Editing a nanobody against the UPF0234 protein A7sIIA15_00760

The surface this nanobody covered on A7sIIA15_00760, a UPF0234 protein from Actinomycetota, had three parts: a helix bearing both greasy and polar side chains, a strand with backbone available for hydrogen bonding, and a patch rich in charged residues. Every structure and outcome described here was computed, and none rests on a binding measurement.

Target sequence: MAADASFDVTSKIDRMELDNAINQAIREIDTRFDFKNTGSKIELEGEKVLIEADTEERAKAALDVVKDKMIKRGVSLKHLDAGAPQLSGKIYKIAAPLKEGISTENAKKIAKLVRDEGPKSVKTQIQGDELRVTSKSRDDLQATMAMIKDGGWDFAVQFTNFR

Starting nanobody: QVQLQESGGGLVQAGGSLRLSCTASGRTDGILIMGWFRQAPGKEREFVATVNLLIGSTDYADSVKGRFTISRDNAKNTVYLQMNSLKPEDTAVYYCAAGNNTFPGRPSNYDYWGQGTQVTVSS

Modelled complex:
Amino acid sequence: MAADASFDVTSKIDRMELDNAINQAIREIDTRFDFKNTGSKIELEGEKVLIEADTEERAKAALDVVKDKMIKRGVSLKHLDAGAPQLSGKIYKIAAPLKEGISTENAKKIAKLVRDEGPKSVKTQIQGDELRVTSKSRDDLQATMAMIKDGGWDFAVQFTNFR
Amino acid sequence: QVQLQESGGGLVQAGGSLRLSCTASGRTDGILIMGWFRQAPGKEREFVATVNLLIGSTDYADSVKGRFTISRDNAKNTVYLQMNSLKPEDTAVYYCAAGNNTFPGRPSNYDYWGQGTQVTVSS
């Protein structure tokens, strides 16, 4: 019997490219005349992008610089969960957590789509922060990957470990 | 255990076209994505285009969108890069790459590489 085919669904950030994007954003606000001497700050702290600025508009503009660099470096904005600017004293702050991995909730959404609308031969299994998709039929696996890719998720997906 | 062989490079005038080919051999049943990178002298290898061999989806660098088209022929284990409206800044060694994931297009995300084919675009 031929071995089953499989692939994994993952949601990973390229950390080197993210670091590059954040560093490019920091350099831009350090040199741009409309940010100079405004106390504007971009920082990557663990799993959050932190932004401070003296006005709400400037905080949003700094966030836009971060987003532009992420796009240019190929880092999906679906990994960035930016909150609204919050005033703390005289400083506006944006906390933008980074989302990585397939949460249990999101894995269940994918599994439900596959169960409800996918080929009967296809099975899914939650494995940590990834979802394994398996079938005896490569055609069914192909149809399932296409269905998952087109699922319109609010989180980033990639496919890996195809075998 | 996968070998990639590029062909189709050469000299062309600006505004011209070339088609690159890359054929995979060996243990290709685990290859999910194939694509192209390029490297000009003194520069880092940069992403050009990829195609998902299973579902056919494609991705392109901004600098080549609308001018380059990647396609596949799975029966021949071959991908193609049709390069139109070539510019002198497209001059580079073009490398075929292959991998087992659709993670974003940085060179370290690819497991297998061809030897490269020179593309030279004269002004």

Residues are numbered sequentially along each chain, not by an antibody scheme. Of the nanobody's binding loops, CDR1 and CDR2 lay against the target helix around Met145 and the nearby Phe162. CDR3 paired with the target strand at Phe159 and reached the charged patch around Asp14 and Glu17. Each mutant was made from, and compared with, the best design so far, called the parent. Edits always refer to the nanobody.

The edit L54F changed a CDR2 leucine that rested on the target's Gln142, Met145 and Phe162, with a hydrogen bond from its backbone to Gln142. The mutant ranked better and became the parent. Phe54 kept those interactions and also reached the target's Arg138 and Leu141, while nanobody Phe103 picked up target Thr160. The broad ring probably covered more of the nonpolar surface along the helix than leucine could.

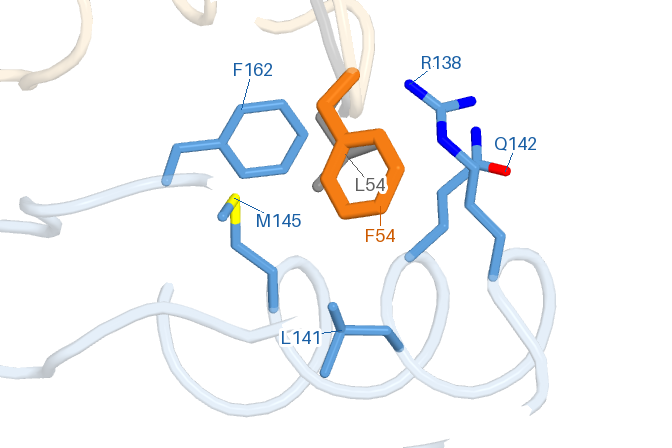
L54F beside target Arg138, Leu141, Gln142, Met145 and Phe162, with the old side chain gray, the new one orange and target residues blue. In every panel, a dashed line is a polar contact in that particular model; the discussion ignores those that don't recur across predictions.

G105Y replaced a CDR3 glycine that had no consistent contact with the target. Predicted binding was much weaker. Tyr105 met the target's Glu17, Arg73 and Gly74, and nanobody Asn100 gained hydrogen bonds, but nanobody Leu32, Ile55 and Phe103 lost touch with target Phe162, Gln142 and Thr160, respectively. Glycine allows backbone shapes that other residues resist, so accommodating tyrosine in this loop may have disturbed the wider interface.

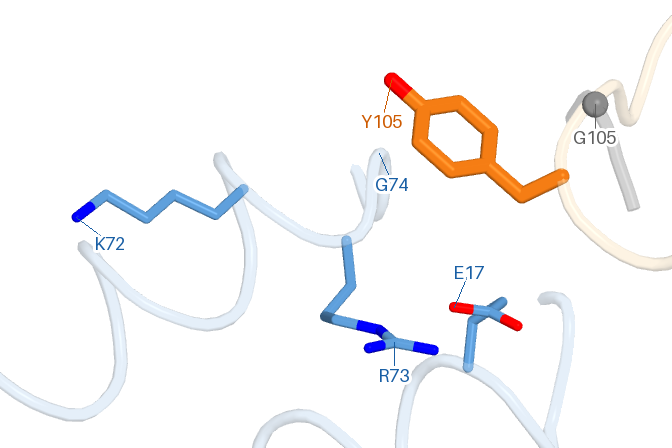
G105Y with target Glu17, Lys72, Arg73 and Gly74.

In CDR2, S57H exchanged a serine lying against the target's Lys149 for histidine. This mutant ranked far worse. It could not be placed reliably on the target, so its contacts were unknown, though the ring may have been too bulky beside the lysine.

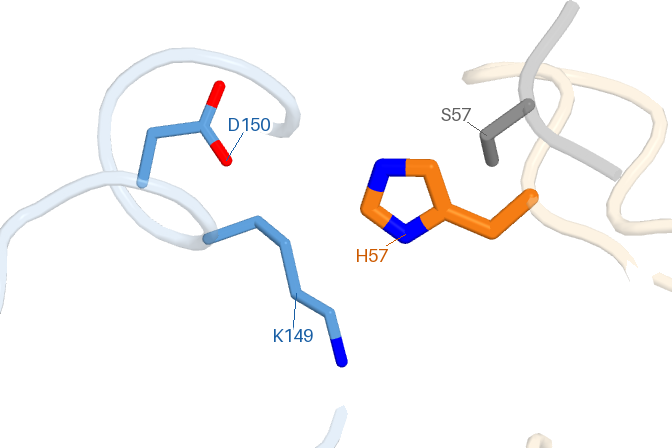
S57H near target Lys149 and Asp150.

T102S removed a methyl group from the CDR3 threonine that touched the target's Phe159 and hydrogen-bonded to its backbone. The edit was expected to hurt considerably. Ser102 nevertheless made the same interactions, including the backbone-to-backbone bond, so the contacts did not explain the loss.

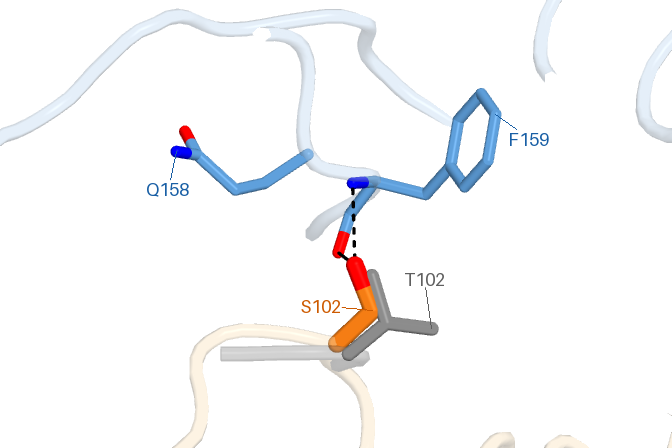
T102S beside target Gln158 and Phe159.

The next mutant combined T102S, P104Y and G105Y. In the parent, Thr102 paired with the target's Phe159, while neither Pro104 nor Gly105 had a steady partner. The combination was predicted to stabilize the complex, and all three edits were carried forward. Ser102 preserved the strand pairing, Tyr104 only grazed target Gly74, and Tyr105 lay against target Glu17 and Arg73. Asp62, in the nanobody framework, gained a salt bridge to target Lys72, although nanobody Ile55, Ser57 and Arg106 gave up some packing.

Two of these edits had each ranked far worse alone. Replacing the rigid proline may have let the loop accommodate them, but P104Y was never tried by itself, so no single edit could take the credit. The effect of an edit can depend heavily on its neighbors.

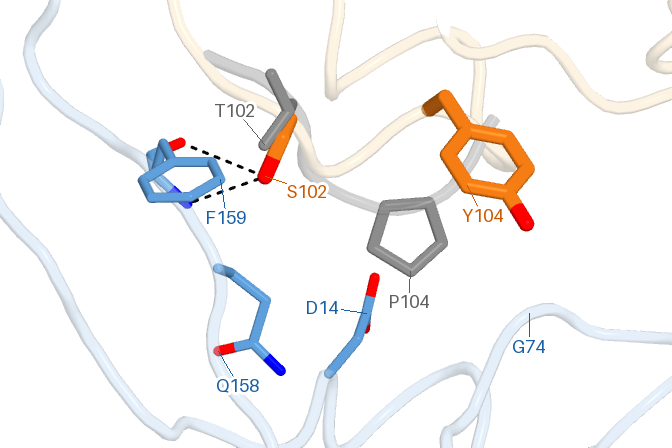
T102S and P104Y with target Asp14, Gly74, Gln158 and Phe159.

I31R, Y105W and R106M were made together. Ile31 had skimmed the target's Phe162, Tyr105 had touched its Glu17 and Arg73, and Arg106 had lain against its Met16 while forming salt bridges with Asp14 and Glu17. The mutant was predicted to bind far more weakly, and no dependable pose emerged. Methionine cannot supply arginine's positive charge beside those acids, which was a plausible cause, although the other edits could also have been responsible.

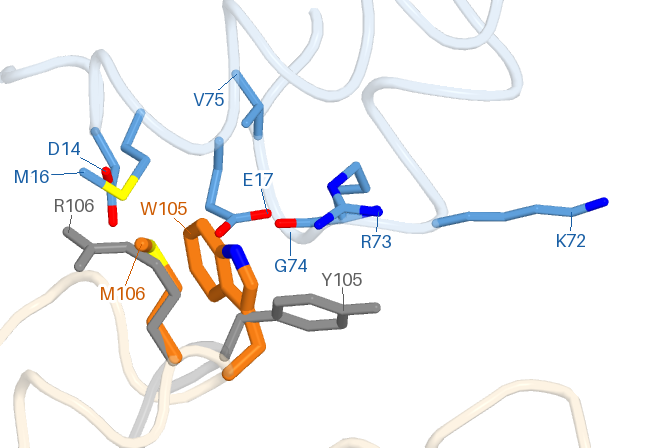
R106M and Y105W overlaid on the parent's pose, near target Asp14, Met16, Glu17 and Arg73.

Y105I put a branched aliphatic side chain where tyrosine had met the target's Glu17 and Arg73. It ranked far below the parent. Ile105 still touched Glu17 but not Arg73, and the salt bridge from nanobody Asp62 to target Lys72 disappeared. A long, flat ring with a polar tip probably suited these charged neighbors better than a short, greasy group.

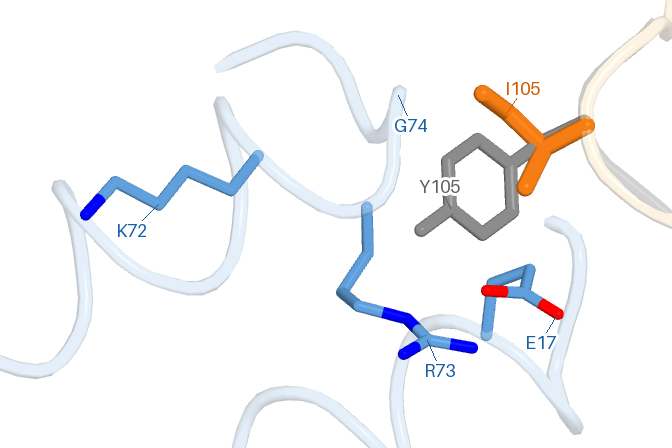
Y105I with target Glu17, Lys72, Arg73 and Gly74.

N101Q lengthened by one methylene the CDR3 asparagine that contacted the target's Thr160. This was predicted to destabilize the complex greatly. Gln101 kept that contact, but nanobody Asp62 again lost its salt bridge to target Lys72. The extra length may have shifted how the nanobody sat, as the local contact offered no explanation.

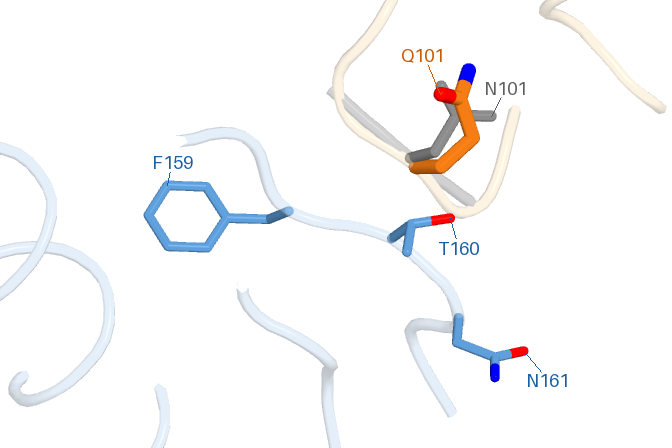
N101Q alongside target Phe159, Thr160 and Asn161.

F54L restored the original leucine where phenylalanine now covered the target's Leu141, Gln142, Met145 and Phe162. Computed binding weakened sharply. Leu54 retained the backbone hydrogen bond but lost Leu141 and Met145, and nanobody Arg106 lost its salt bridge to target Glu17. The ring's wider reach thus seemed to matter with either version of CDR3.

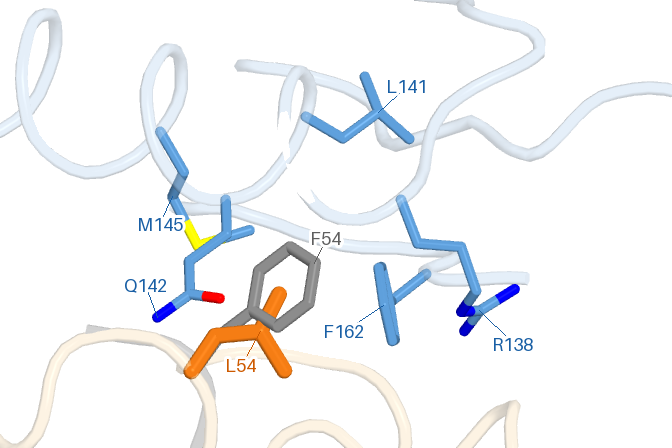
F54L among target Arg138, Leu141, Gln142, Met145 and Phe162.

Next door, I55V trimmed one carbon from an isoleucine nestled against the target's Met145, Ala146 and Lys149. The result ranked far worse. Val55 touched the same residues, so no missing partner accounted for the drop, though the smaller side chain may have filled the space less snugly.

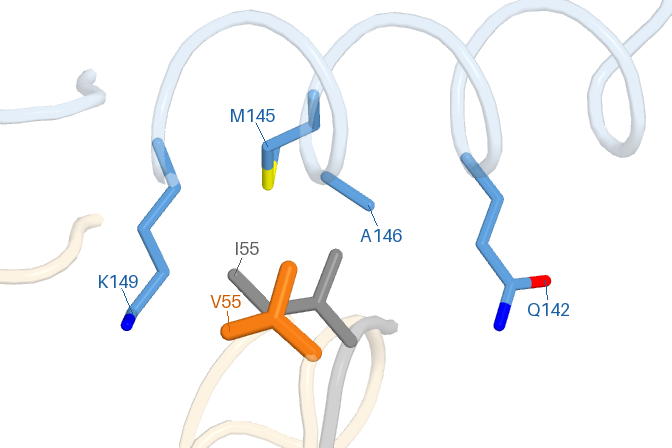
I55V against target Gln142, Met145, Ala146 and Lys149.

S102M, Y105W and N109F were combined in CDR3. Ser102 had paired with the target's Phe159, Tyr105 had contacted its Glu17 and Arg73, and Asn109 had only brushed its Asp14. Together the edits were expected to hurt badly, and the bound arrangement was uncertain. All three enlarged a side chain, so crowding was possible, but the blame could not be assigned to any one.

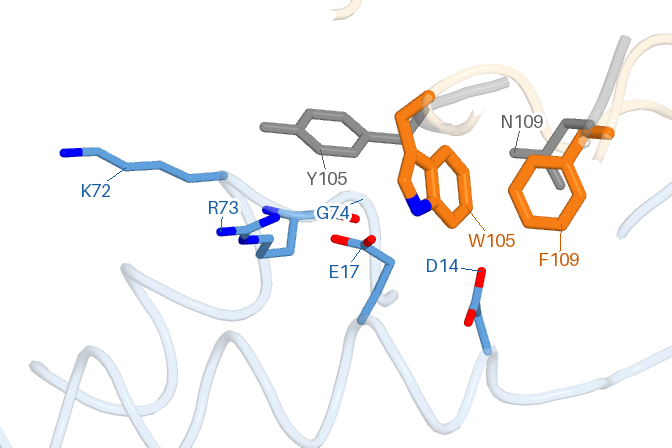
Y105W and N109F with target Asp14, Glu17, Lys72, Arg73 and Gly74.

F54I substituted isoleucine for the ring lying across the target's Leu141, Gln142, Met145 and Phe162. The prediction was for much weaker binding, with no trustworthy structure to inspect. Taken with the leucine comparisons, this suggested that hydrophobicity alone was insufficient here, and that the size or flatness of phenylalanine counted.

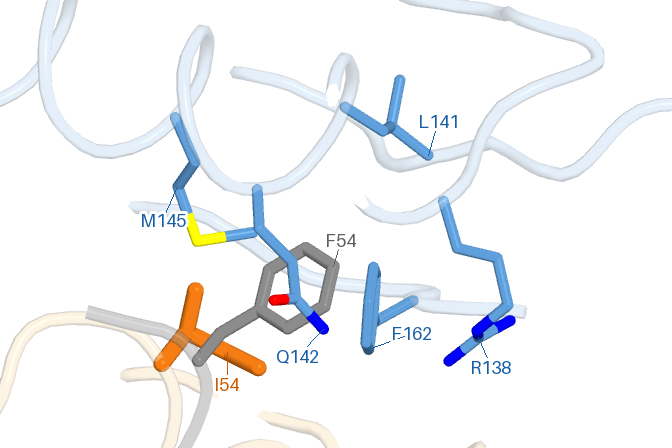
F54I with target Arg138, Leu141, Gln142, Met145 and Phe162.

In CDR1, L32I swapped the leucine touching the target's Met145 and Phe162 for its isomer. The mutant ranked far worse and could not be positioned with confidence. Isoleucine branches closer to the backbone, which may have spoiled the fit or altered the loop despite the unchanged volume.

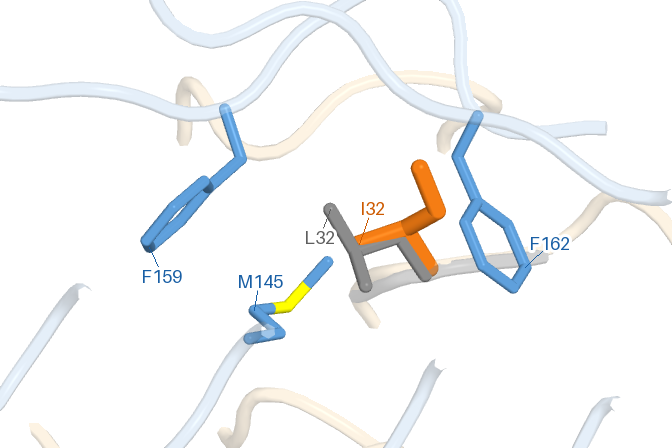
L32I overlaid on the parent's pose, beside target Met145, Phe159 and Phe162.

I31Y introduced an aromatic ring where isoleucine made only glancing contact with the target's Phe162. A large destabilization was predicted, and the pose was unreliable. So faint an original contact did not explain this, but Ile31 may have helped shape CDR1.

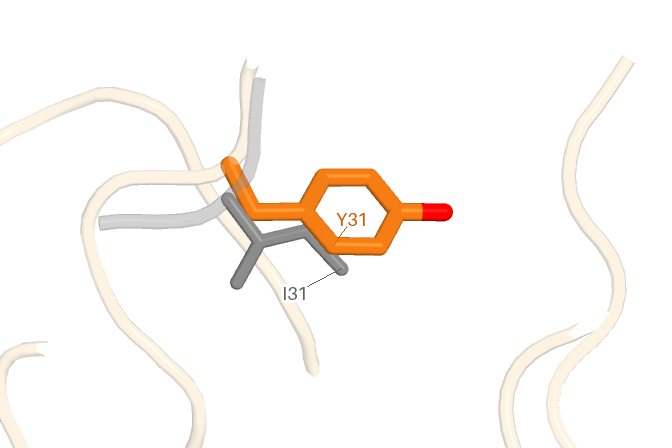
I31Y, with no target residue close enough to be drawn.

N109Y placed tyrosine at the CDR3 position where asparagine just brushed the target's Asp14. This mutant was predicted to bind more tightly and became the parent. Tyr109 both rested against Asp14 and hydrogen-bonded to it. The ring probably spanned a gap that asparagine could not, bringing a hydroxyl donor within reach of the acid.

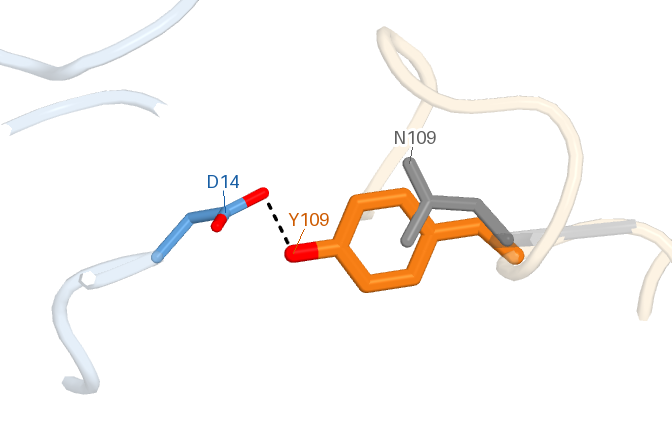
N109Y beside target Asp14.

Y109I then replaced that tyrosine, with its packing and hydrogen bond to the target's Asp14, by isoleucine. The ranking fell steeply. Ile109 scarcely reached Asp14, and a new contact between nanobody Phe103 and that aspartate did not compensate. Isoleucine is shorter and has no side-chain donor, which supported the idea that reach and hydrogen bonding were useful here.

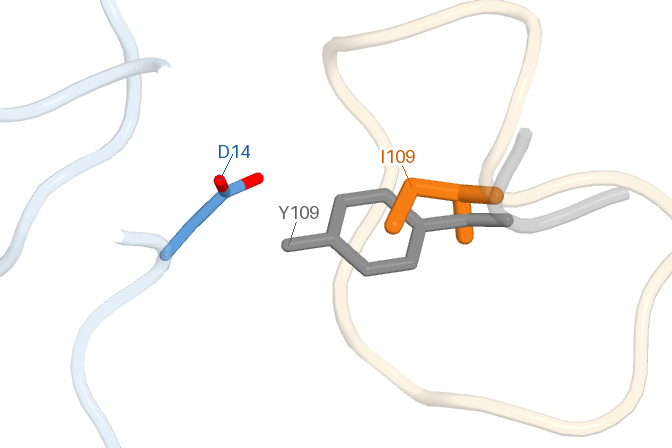
Y109I beside target Asp14.

D29W, S102F and Y109K came together. The backbone of Asp29 had hydrogen-bonded to the target's Arg138, Ser102 had paired with its Phe159, and Tyr109 had engaged its Asp14. The set was predicted to destabilize the complex severely, and it gave no reliable pose. Bulky rings at two polar sites and removal of the tyrosine were all plausible causes, but they could not be separated.

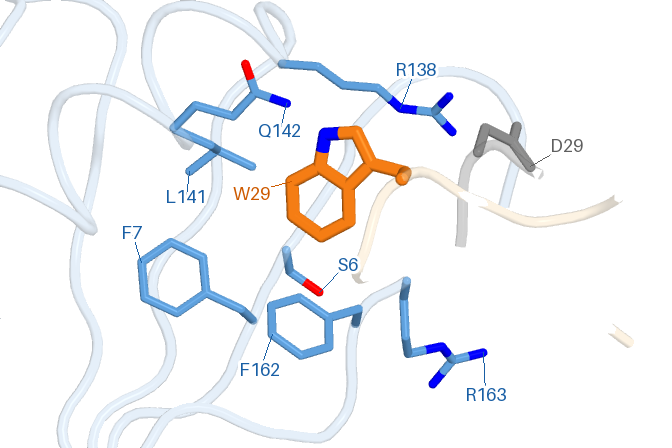
D29W with target residues including Ser6, Phe7, Arg138, Phe162 and Arg163.

I31G removed the side chain of the isoleucine that lightly touched the target's Phe162. This mutant ranked far worse, and its placement was uncertain. With both tyrosine and glycine disfavored, a role for Ile31 in supporting the loop seemed likelier than a direct contribution at the interface.

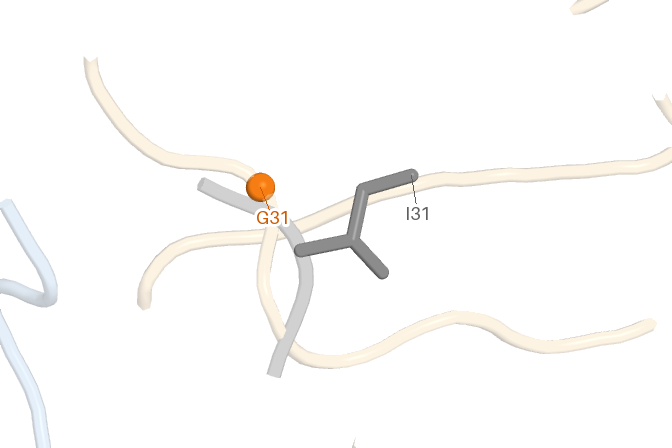
I31G, with no target residue near enough to be shown.

The best design overall was the parent established by N109Y, carrying L54F, T102S, P104Y, G105Y and N109Y. It ranked far better than the starting nanobody, and its interface was predicted with confidence.

Final nanobody: QVQLQESGGGLVQAGGSLRLSCTASGRTDGILIMGWFRQAPGKEREFVATVNLFIGSTDYADSVKGRFTISRDNAKNTVYLQMNSLKPEDTAVYYCAAGNNSFYYRPSYYDYWGQGTQVTVSS

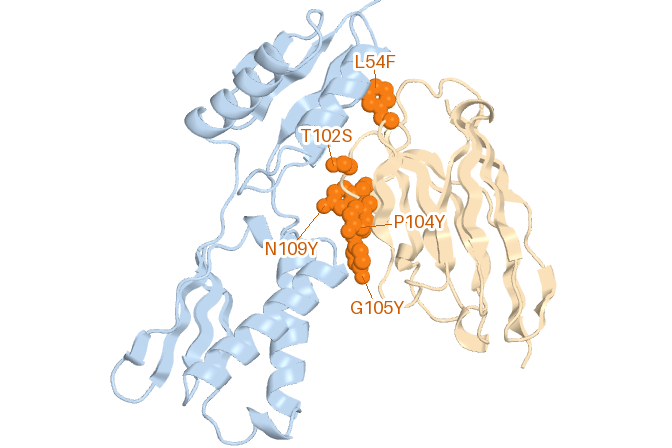
The whole final complex, with the target pale blue, the nanobody pale orange and side chains that differ from the start as orange spheres.

Against the target's helix and Phe162, the predictions favored nonpolar side chains of particular shapes: phenylalanine at nanobody position 54, isoleucine at 55 and leucine at 32, all gathered around target Met145. Along the target's stretch from Phe159 to Phe162, they favored a CDR3 that paired through the backbone of Asn100 and a small hydroxyl-bearing residue at 102, with asparagine at 101. On the charged surface, they favored long side chains with polar ends: nanobody Tyr105 against target Glu17 and Arg73, Tyr109 hydrogen-bonded to target Asp14, and Arg106 complementing both acids. The salt bridge from nanobody Asp62 to target Lys72 accompanied the best designs, though neither Asp62 nor Arg106 was tested alone.

The predictions argued against aliphatic replacements for the rings at nanobody positions 54, 105 and 109, against histidine at 57, and against replacing Ile31 merely because it made little contact. Even conservative edits at 32, 55 and 101 were expected to hurt greatly. Ser102 and Tyr105 were favored when introduced together with Tyr104, but not singly, so the predictions supported keeping those three as a unit.